# Side-chain replacements in an antibody Fv against a HicB antitoxin

The target is a bacterial HicB family antitoxin of a type II toxin-antitoxin system: MFSTYTAKYIKIKSGYMGQLVEWPEIITEGRNLEECREELKDVSQEMILAYRQQGKEIPAGGSLLGK

The starting Fv, numbered sequentially along each chain, is: VH: QVQLPESGPRLVKPSETLSLTCSVSGESISSAFSINTWIRQHPGKGLEWIGNIFNIGITNYSPSLKTRLTISIDTSKNQFYLRLNSATAADTAVYYCARRTRRSYSSGDFRSYQHVWGQGTTVTVSS VL: DIVMTQSPLSLPVTPGEPASISCRSSQSPVGSQPSKRLDWYLQKPGQSPQLLIYLVSKRFSGVPDRFSGSGSGTYFTLKISRVEAEDVGVYYCMQSGQLPRTFGQGTKVEIK

Backbone model:
């Protein structure tokens, strides 16, 4: 499945919080932007696998237009 | 500092239900996105993934066990559980719980990556 | 299911020498998406497994730099540049790019 999600980042006391715009349930943190981005990718992959096994519809991403 | 003691009966009779508890100490099970996993190791064999539950309640099960398998979570007790119905001798194994998390916002103690296994508990299915 | 095949299954080593363990998947663990979800674990005698390498090549916290991982597609390698006595145990690869998550059958490393 090809899907590109848009991440937004908010600076917090311990680093950054990251959230996918198109899939708001995916929220994570990182000490810096790179770690936060890596964690978002990891959690996204886990959620995609879980949704597929459960037969749930995966939210559409921003795809090629957003990037 | 995070520990994952497994507990439950060590001897299970065939056709009965194998039930195990993983107790999470040293952090809240619901404080950050986490993957709470059951793995087993048959005598003299390698590791087999059983299934997992995310702290938000979503489960993934091994297809070979799915029809007999329930993994659940109780955030108020800081525990997650394995229930495997209709046990057979083929279910004899050491059972491990394991927990993966990247960060916990609510802890104030920021870590890059956390991956912890319990000590394992031996379950024998025998008449 | 993706079958993970390790080679060798038994690896006697001499301390101070390099060691190499391979892990081959029956198909790409990523399916149609790019993903490098391949981990290595060590189970020392009498202990629970512990993570060594994740995402093919990233060392977990506290893992010595003599351990390195590499690979792509269906073929992955764990290398120990200079084996130490404490490195004995059973090494497992695991893919988590597709469900079910699957482990290799293990490679027993022991001092000869």
């Amino acid at each position: 499945m090809f899907s590109t999600y848009t991440a937004k980042y908010i600076k917090i006391k311990s680093g950054y919080m990251g959230q996918l715009v198109e899939w708001p349930e995916i929220i994570t943190e990182g000490r810096n932007l790179e770690e936060c981005r890596e964690e978002l990718k990891d959690v996204s992959q886990e959620m995609i696998l879980a949704y597929r096994q459960q037969g749930k519809e995966i939210p559409a991403g921003g795809s090629l237009l957003g990037k | 500092q995070v520990q994952l003691p497994e507990s439950g009966p060590r001897l299970v009779k065939p056709s009965e239900t194998l039930s195990l508890t993983c107790s999470v100490s040293g952090e809240s099970i619901s404080s950050a996105f986490s993957i709470n996993t059951w793995i087993r190791q048959h005598p003299g064999k390698g590791l087999e993934w059983i299934g997992n539950i995310f702290n938000i309640g979503i489960t993934n099960y091994s297809p070979s066990l799915k029809t007999r398998l329930t993994i659940s979570i109780d955030t108020s007790k800081n525990q997650f559980y394995l229930r495997l119905n209709s046990a057979t001798a083929a279910d004899t194994a050491v059972y491990y719980c394991a927990r993966r998390t990247r960060r916990s916002y609510s802890s104030g103690d920021f870590r890059s990556y956390q991956h912890v296994w319990g000590q394992g508990t031996t379950v024998t299915v025998s008449s | 299911d993706i079958v993970m095949t390790q080679s060798p299954l038994s690896l006697p080593v001499t301390p101070g020498e390099p060691a190499s363990i391979s892990c081959r998947s029956s198909q790409s663990p990523v399916g149609s998406q790019p993903s490098k979800r391949l981990d290595w674990y060590l189970q020392k005698p009498g202990q629970s497994p512990q993570l060594l390498i994740y995402l093919v090549s990233k060392r977990f916290s506290g893992v010595p730099d003599r351990f390195s991982g590499s690979g792509s597609g269906t073929y992955f390698t764990l290398k120990i540049s200079r084996v130490e006595a404490e490195d004995v145990g059973v090494y497992y690869c695991m893919q988590s790019g597709q469900l079910p998550r699957t482990f290799g059958q293990g490679t027993k490393v022991e001092i000869k």

All structures and binding effects here are computed, not measured, and may be mistaken.

1. We begin with VL Ser32 to Asn, at a CDR-L1 position with no lasting hold on the target. The replacement is predicted to be harmless, with no gain, so the parent sequence stays. Asn makes no steady contact either, which probably explains the indifference. Elsewhere, VH Arg102 loses its salt bridge to target Asp42 at no apparent cost.

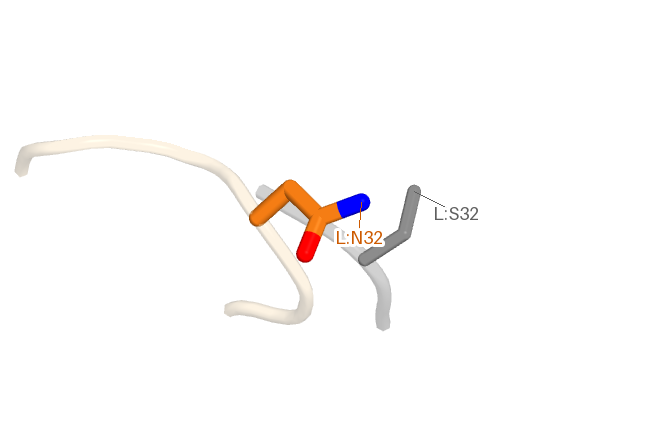
VL Ser32 to Asn, with the old binder overlaid on the new pose, the old side chain gray and the new one orange; target residues, blue in these close-ups, are too distant to appear. Throughout, dashed lines are the polar contacts of just the one model drawn; the description keeps to bonds found in a majority of the models.

2. Next is VH Phe33 to Leu in CDR-H1, where the ring rests against Val43 and Met47 of a target helix. Predicted affinity is essentially unchanged, and we keep Phe. Leu holds on to Val43 but loses Met47, so a smaller hydrophobic side chain seems sufficient here.

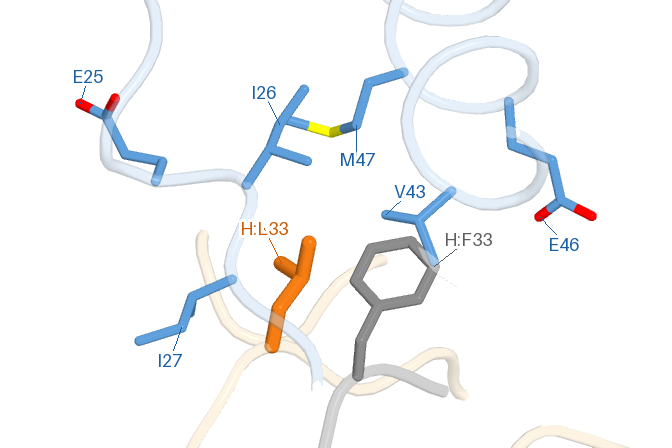
VH Phe33 to Leu, with target Ile27, Val43, Glu46 and Met47.

3. This variant combines VH Thr59 to Arg, VH Arg102 to Thr and VL Arg101 to Ile. The backbone of Thr59, in CDR-H2, hydrogen-bonds to target Gln54. Arg102, in CDR-H3, pairs with target Glu39 and Asp42, and Arg101, in CDR-L3, with target Glu46. Predicted affinity decreases sharply, and the variant is dropped. No reliable bound structure emerges. Removing two positive charges from an acidic surface is a plausible cause, but we cannot divide the blame.

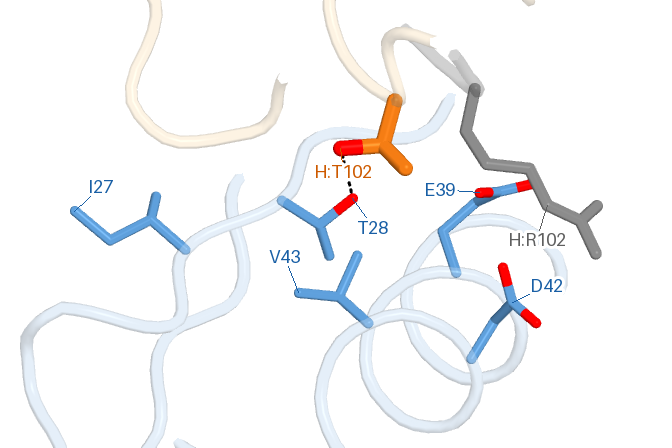
VH Arg102 to Thr, with target Glu39, Asp42 and Val43.

4. Now consider VH Thr59 to Asp alone, at the position whose backbone bonds to target Gln54. This is predicted to be very helpful, and it gives us a new parent sequence. Asp keeps the backbone bond and adds a side-chain hydrogen bond to Gln54, whose amide is a natural donor for a carboxylate. That may explain the gain, although the whole pose also shifts, and VH Arg102 lets go of target Asp42.

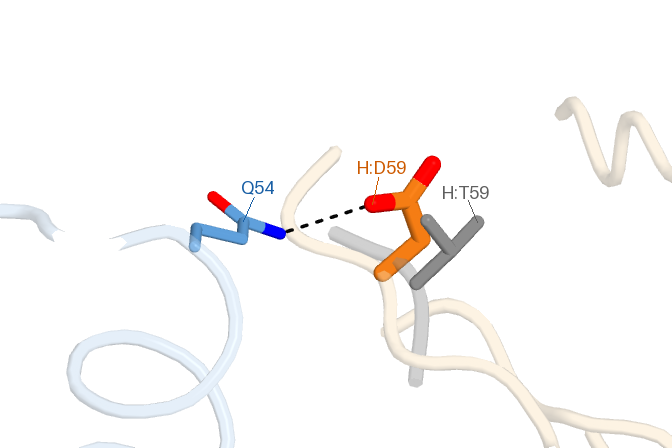
VH Thr59 to Asp, with target Gln54.

5. Here we make VH Ile56 to Leu, VH Asp59 to Ser and VH Arg102 to Lys. Ile56, in CDR-H2, lies against target Met47, Asp59 bonds to target Gln54, and Arg102 pairs with target Glu39. The combination is predicted to be harmful and is not kept. Leu only grazes target Glu25 and Met47, and Ser retains just the backbone bond. Lys preserves the Glu39 salt bridge and reaches target Val43, but VH Arg100 loses its own bridge to Glu39. New hydrogen bonds from VH Asn60 to target Ala50 and Gln53 do not compensate. Losing the carboxylate at 59 is a reasonable suspect, though it is not isolated.

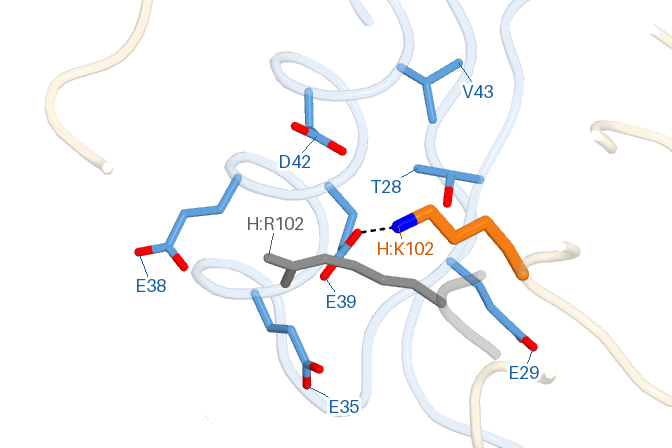
VH Arg102 to Lys, with target Glu35, Glu38, Glu39, Asp42 and Val43.

6. We turn to VH Ile35 to Gly, VH Ser104 to Leu and VL Pro34 to Gly. Ile35, in CDR-H1, contacts target Glu46. Ser104, in CDR-H3, brushes target Ser14 and Glu29, while Pro34, in CDR-L1, has no steady partner. Predicted affinity holds level, and the parent sequence stands. Leu104 spreads over target Ser14 and the stretch from Glu29 to Arg31, and the VL Gly34 backbone bonds to target Gln45. However, VH Gly35 loses Glu46 and VH Phe54 loses target Ala50, so gains and losses may cancel.

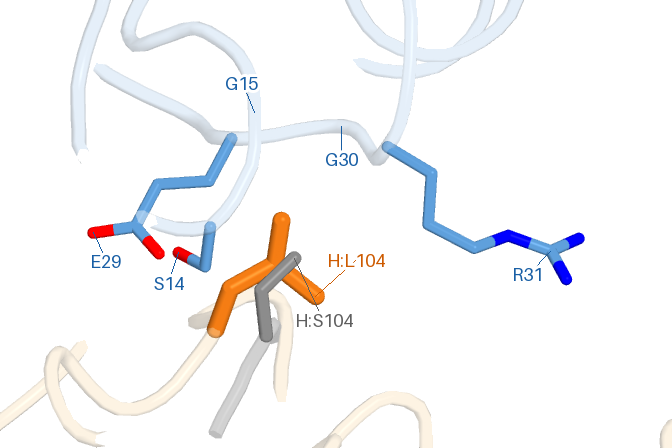
VH Ser104 to Leu, with target Ser14, Glu29, Gly30 and Arg31.

7. VL Arg101 to Asn changes only the CDR-L3 residue that forms a salt bridge with target Glu46. The result is a large decrease in predicted affinity, so Arg stays. The complex can no longer be modelled with confidence. Asn is shorter and uncharged, which suggests that this ion pair anchors the interface. Its loss could also be enough to account for variant 3.

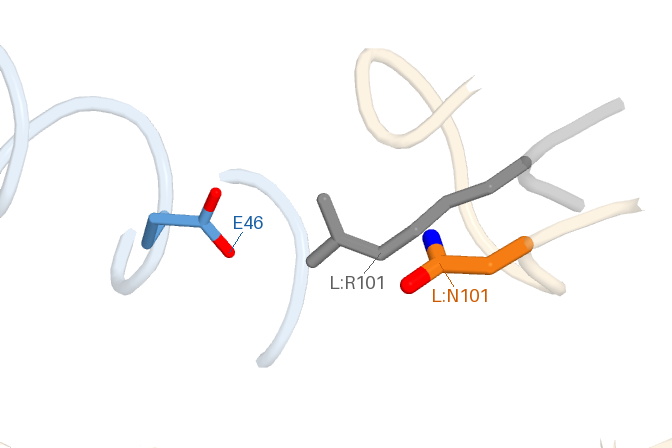
VL Arg101 to Asn, with target Glu46.

8. The next variant carries VH Phe33 to Glu, VH Phe54 to Leu and VH Arg102 to Pro. Phe33 covers target Val43 and Met47, and Phe54, in CDR-H2, covers target Glu46, Met47 and Ala50. Arg102 pairs with target Glu39. Together these are predicted to be very harmful, and we discard them. There is no trustworthy pose to inspect. Glu may put a charge on a hydrophobic patch amid acids, Leu offers less surface, and Pro removes a charge while constraining the loop. Any of these could contribute.

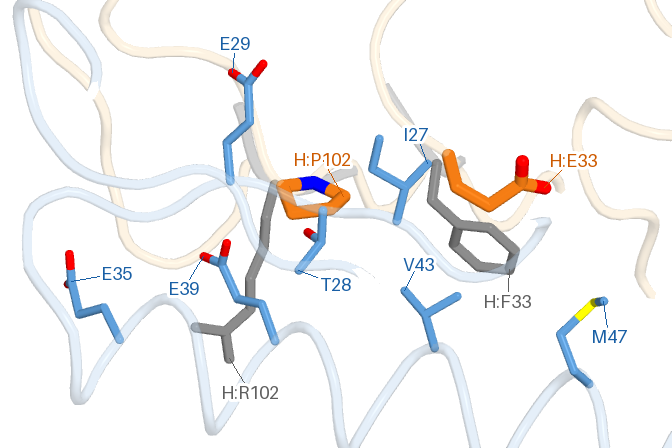
VH Arg102 to Pro and VH Phe33 to Glu, with target Glu35, Glu39, Val43 and Met47.

9. Within CDR-H3, we make VH Arg102 to Tyr, VH Arg111 to Asn and VH Tyr113 to Arg. Of the old residues, only Arg102 engages the target steadily, at Glu39. Predicted affinity increases, and this becomes the parent sequence. Tyr102 hydrogen-bonds to target Asp42 and lies against it and Val43. Arg113 bridges to both Glu39 and Asp42, while Asn111 stays free. Nearby, VH Arg100 switches from Glu39 to target Glu46, and VH Arg103 pairs with target Glu35 but approaches target Arg31. The loop seems to gain aromatic packing while supplying its charge from another position, although the credit belongs to the set.

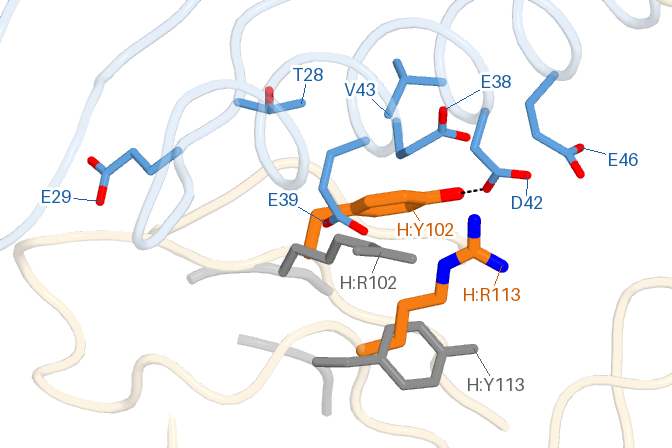
VH Arg102 to Tyr and VH Tyr113 to Arg, with target Glu38, Glu39, Asp42, Val43 and Glu46.

10. Now we combine VH Phe110 to Met, VL Ser32 to Asn and VL Arg101 to Glu. Phe110, in CDR-H3, touches target Ser14 and Arg31, Ser32 skims target Gln45 and Ile48, and Arg101 pairs with target Glu46. Predicted affinity decreases greatly, and none of these is retained. Met110 and Asn32 find no steady partners, and Glu101 puts a negative charge beside Glu46. The pose moves, breaking the VH Asp59 side-chain bond to target Gln54 and the VH Tyr61 backbone bond to target Gln53. Given variant 7, the charge reversal is the likeliest cause.

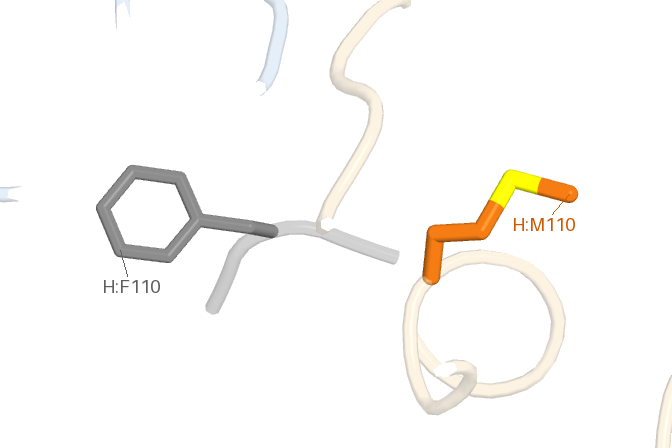
VH Phe110 to Met, with the old binder overlaid on the new pose and no target residue near enough to draw.

11. We revisit VH Ile56 to Leu, now alone, where Ile contacts target Met47. It is predicted to be harmless but no better, so Ile remains. Leu keeps the Met47 contact, and VH Asn60 gains hydrogen bonds to target Ala50 and Gln53. Either aliphatic shape apparently fits, which points toward the other replacements as the trouble in variant 5.

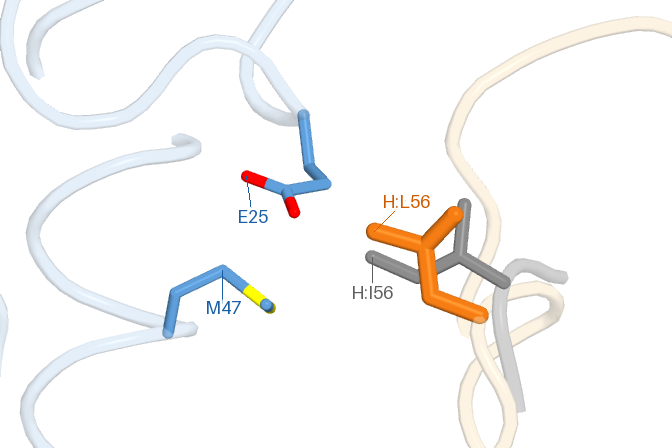
VH Ile56 to Leu, with target Glu25 and Met47.

12. In VH Tyr105 to Pro, the old CDR-H3 residue leans on target Ser14 and bonds through its backbone to target Glu29. Predicted affinity barely moves, and the parent sequence is unchanged. Pro loses that bond and only brushes Ser14, while VH Arg103 leaves target Arg31 and Glu35. VH Tyr102 and Ser104 pick up target Thr28 and Gly30, respectively, so the loop may compensate by rearranging.

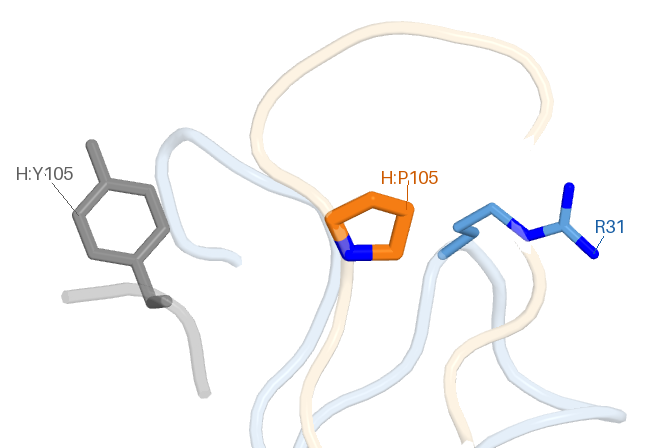
VH Tyr105 to Pro, with target Arg31 and the old binder overlaid on the new pose.

13. VL Ser32 to Asp alters the residue that lightly touches target Gln45 and Ile48. The replacement is predicted to be neutral and is not carried forward. Yet Asp hydrogen-bonds to Gln45, contacts Ile48 and forms a salt bridge with target Arg52. Meanwhile, VH Arg100 and Arg103 lose their bridges to target Glu46 and Glu35, which may offset those gains. An attractive local picture need not improve the whole.

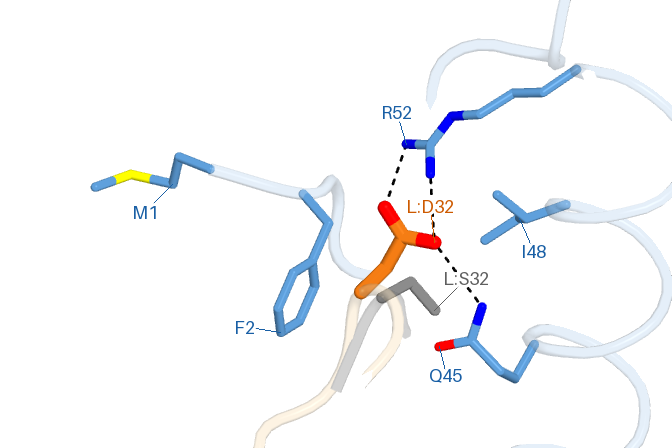
VL Ser32 to Asp, with target Gln45, Ile48 and Arg52.

14. Next comes VH Arg103 to Pro in CDR-H3. The arginine contacts target Glu29 and pairs with Glu35, but also sits near the like charge of target Arg31. This replacement is predicted to be helpful and joins the parent sequence. Pro settles against target Glu39, and VH Asn60 bonds to target Ala50 and Gln53. Relief of repulsion may contribute, as may a stiffer loop. However, variants 12 and 13 also ease the repulsion, and variant 11 has the Asn60 bonds, all without benefit, so neither change explains the gain by itself.

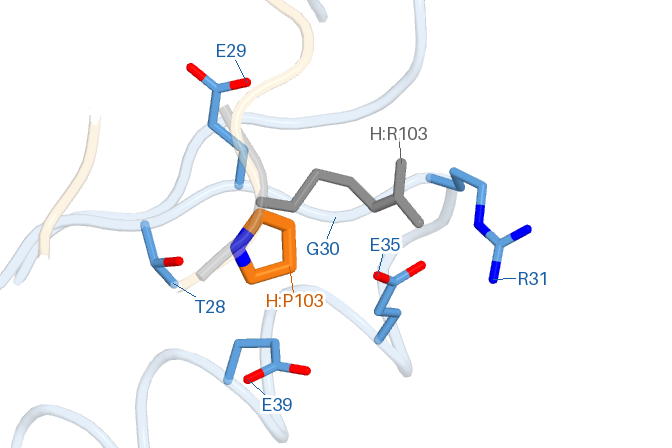
VH Arg103 to Pro, with target Glu29, Arg31, Glu35 and Glu39.

15. With VH Phe110 to Asp, we replace a ring that now touches only target Arg31. There is no appreciable change in predicted affinity, and Phe stays. Asp makes glancing contact with Arg31 but no salt bridge. This position seems to contribute little, consistent with blaming VL Glu101 in variant 10.

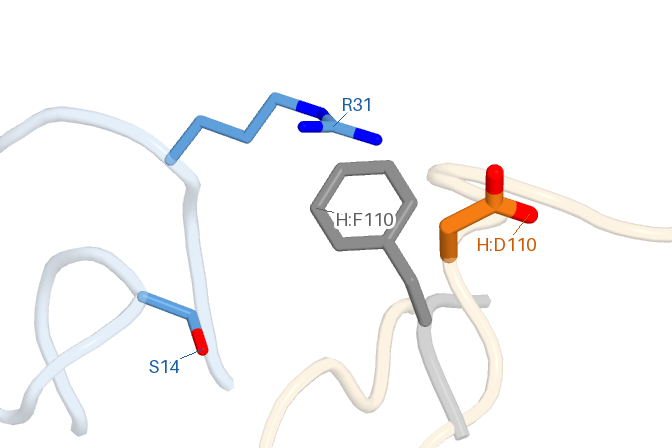
VH Phe110 to Asp, with target Ser14 and Arg31.

16. We return to CDR-L1 for VL Ser32 to Ala, where Ser currently has no steady contact. This is predicted to be harmless, without earning a place in the parent sequence. Ala also stays clear of the target, so the hydroxyl appears dispensable.

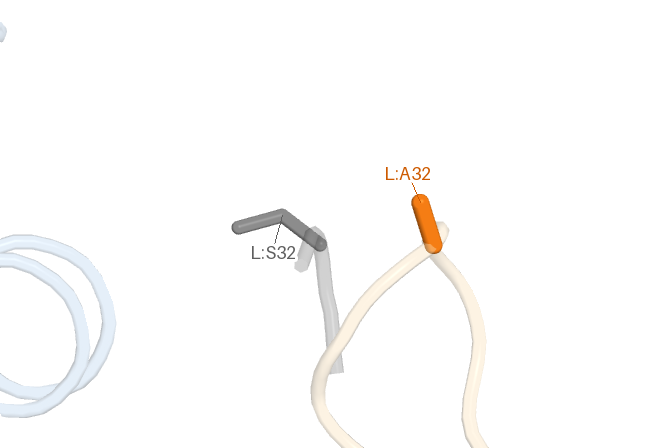
VL Ser32 to Ala, with the old binder overlaid on the new pose and no target residue within drawing range.

17. This variant brings together VH Ser106 to Thr, VL Pro34 to Thr and VL Leu99 to Tyr. Ser106, in CDR-H3, bonds to target Glu29 through backbone and side chain. Pro34 is unengaged, and Leu99, in CDR-L3, rests on target Leu49 and Gln53. Predicted affinity stays about the same, so we keep the parent sequence. Tyr99 extends the contact to target Ala50, but Thr106 loses Glu29 and Thr34 finds no partner. Extra packing may be balancing lost hydrogen bonds.

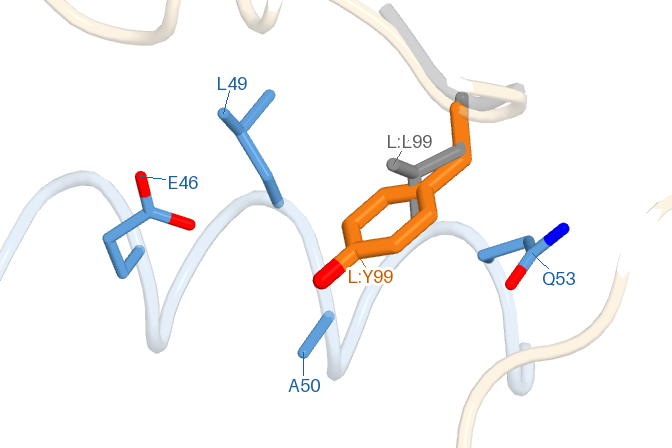
VL Leu99 to Tyr, with target Glu46, Leu49, Ala50 and Gln53.

The best design overall is variant 14, with a confidently modelled interface and a large increase in predicted affinity over the start. It carries VH Thr59 to Asp, Arg102 to Tyr, Arg103 to Pro, Arg111 to Asn and Tyr113 to Arg, with VL unchanged.

Its sequence is: VH: QVQLPESGPRLVKPSETLSLTCSVSGESISSAFSINTWIRQHPGKGLEWIGNIFNIGIDNYSPSLKTRLTISIDTSKNQFYLRLNSATAADTAVYYCARRTYPSYSSGDFNSRQHVWGQGTTVTVSS VL: DIVMTQSPLSLPVTPGEPASISCRSSQSPVGSQPSKRLDWYLQKPGQSPQLLIYLVSKRFSGVPDRFSGSGSGTYFTLKISRVEAEDVGVYYCMQSGQLPRTFGQGTKVEIK

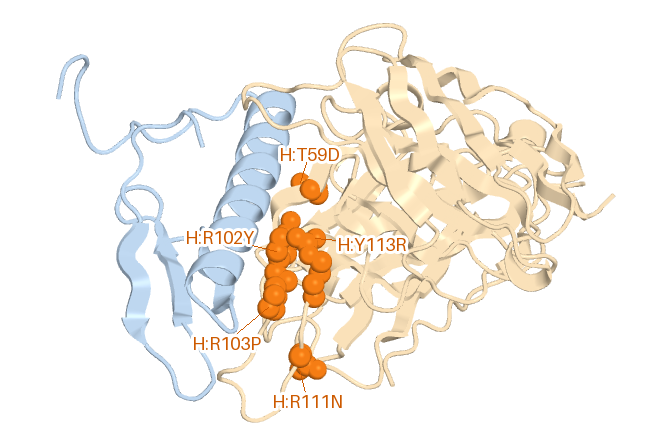
The final complex, with the target pale blue, the binder pale orange and the side chains that differ from the start as orange spheres.

So what does this target want? The predictions favor positive charge facing its acidic helix. VL Arg101 against target Glu46 is the clearest requirement, accompanied by VL Arg37 and VH Arg100 at Asp42 and Glu46, and VH Arg113 at Glu39 and Asp42. Farther along the helix, hydrophobic side chains at VH 33, 54, 56 and 58 and VL 99 cover the surface from target Val43 to Tyr51, with Leu tolerated at VH 33 and 56. At target Gln54, the favored partner is Asp at VH 59.

In CDR-H3, the predictions favor Pro at VH 103 and Tyr at VH 102, the latter tested only alongside Asn111 and Arg113. VL 32 and VH 105 and 110 appear forgiving. They argue against a neutral or acidic residue at VL 101 and, less directly, against a charge at VH 33 or giving up the carboxylate at VH 59.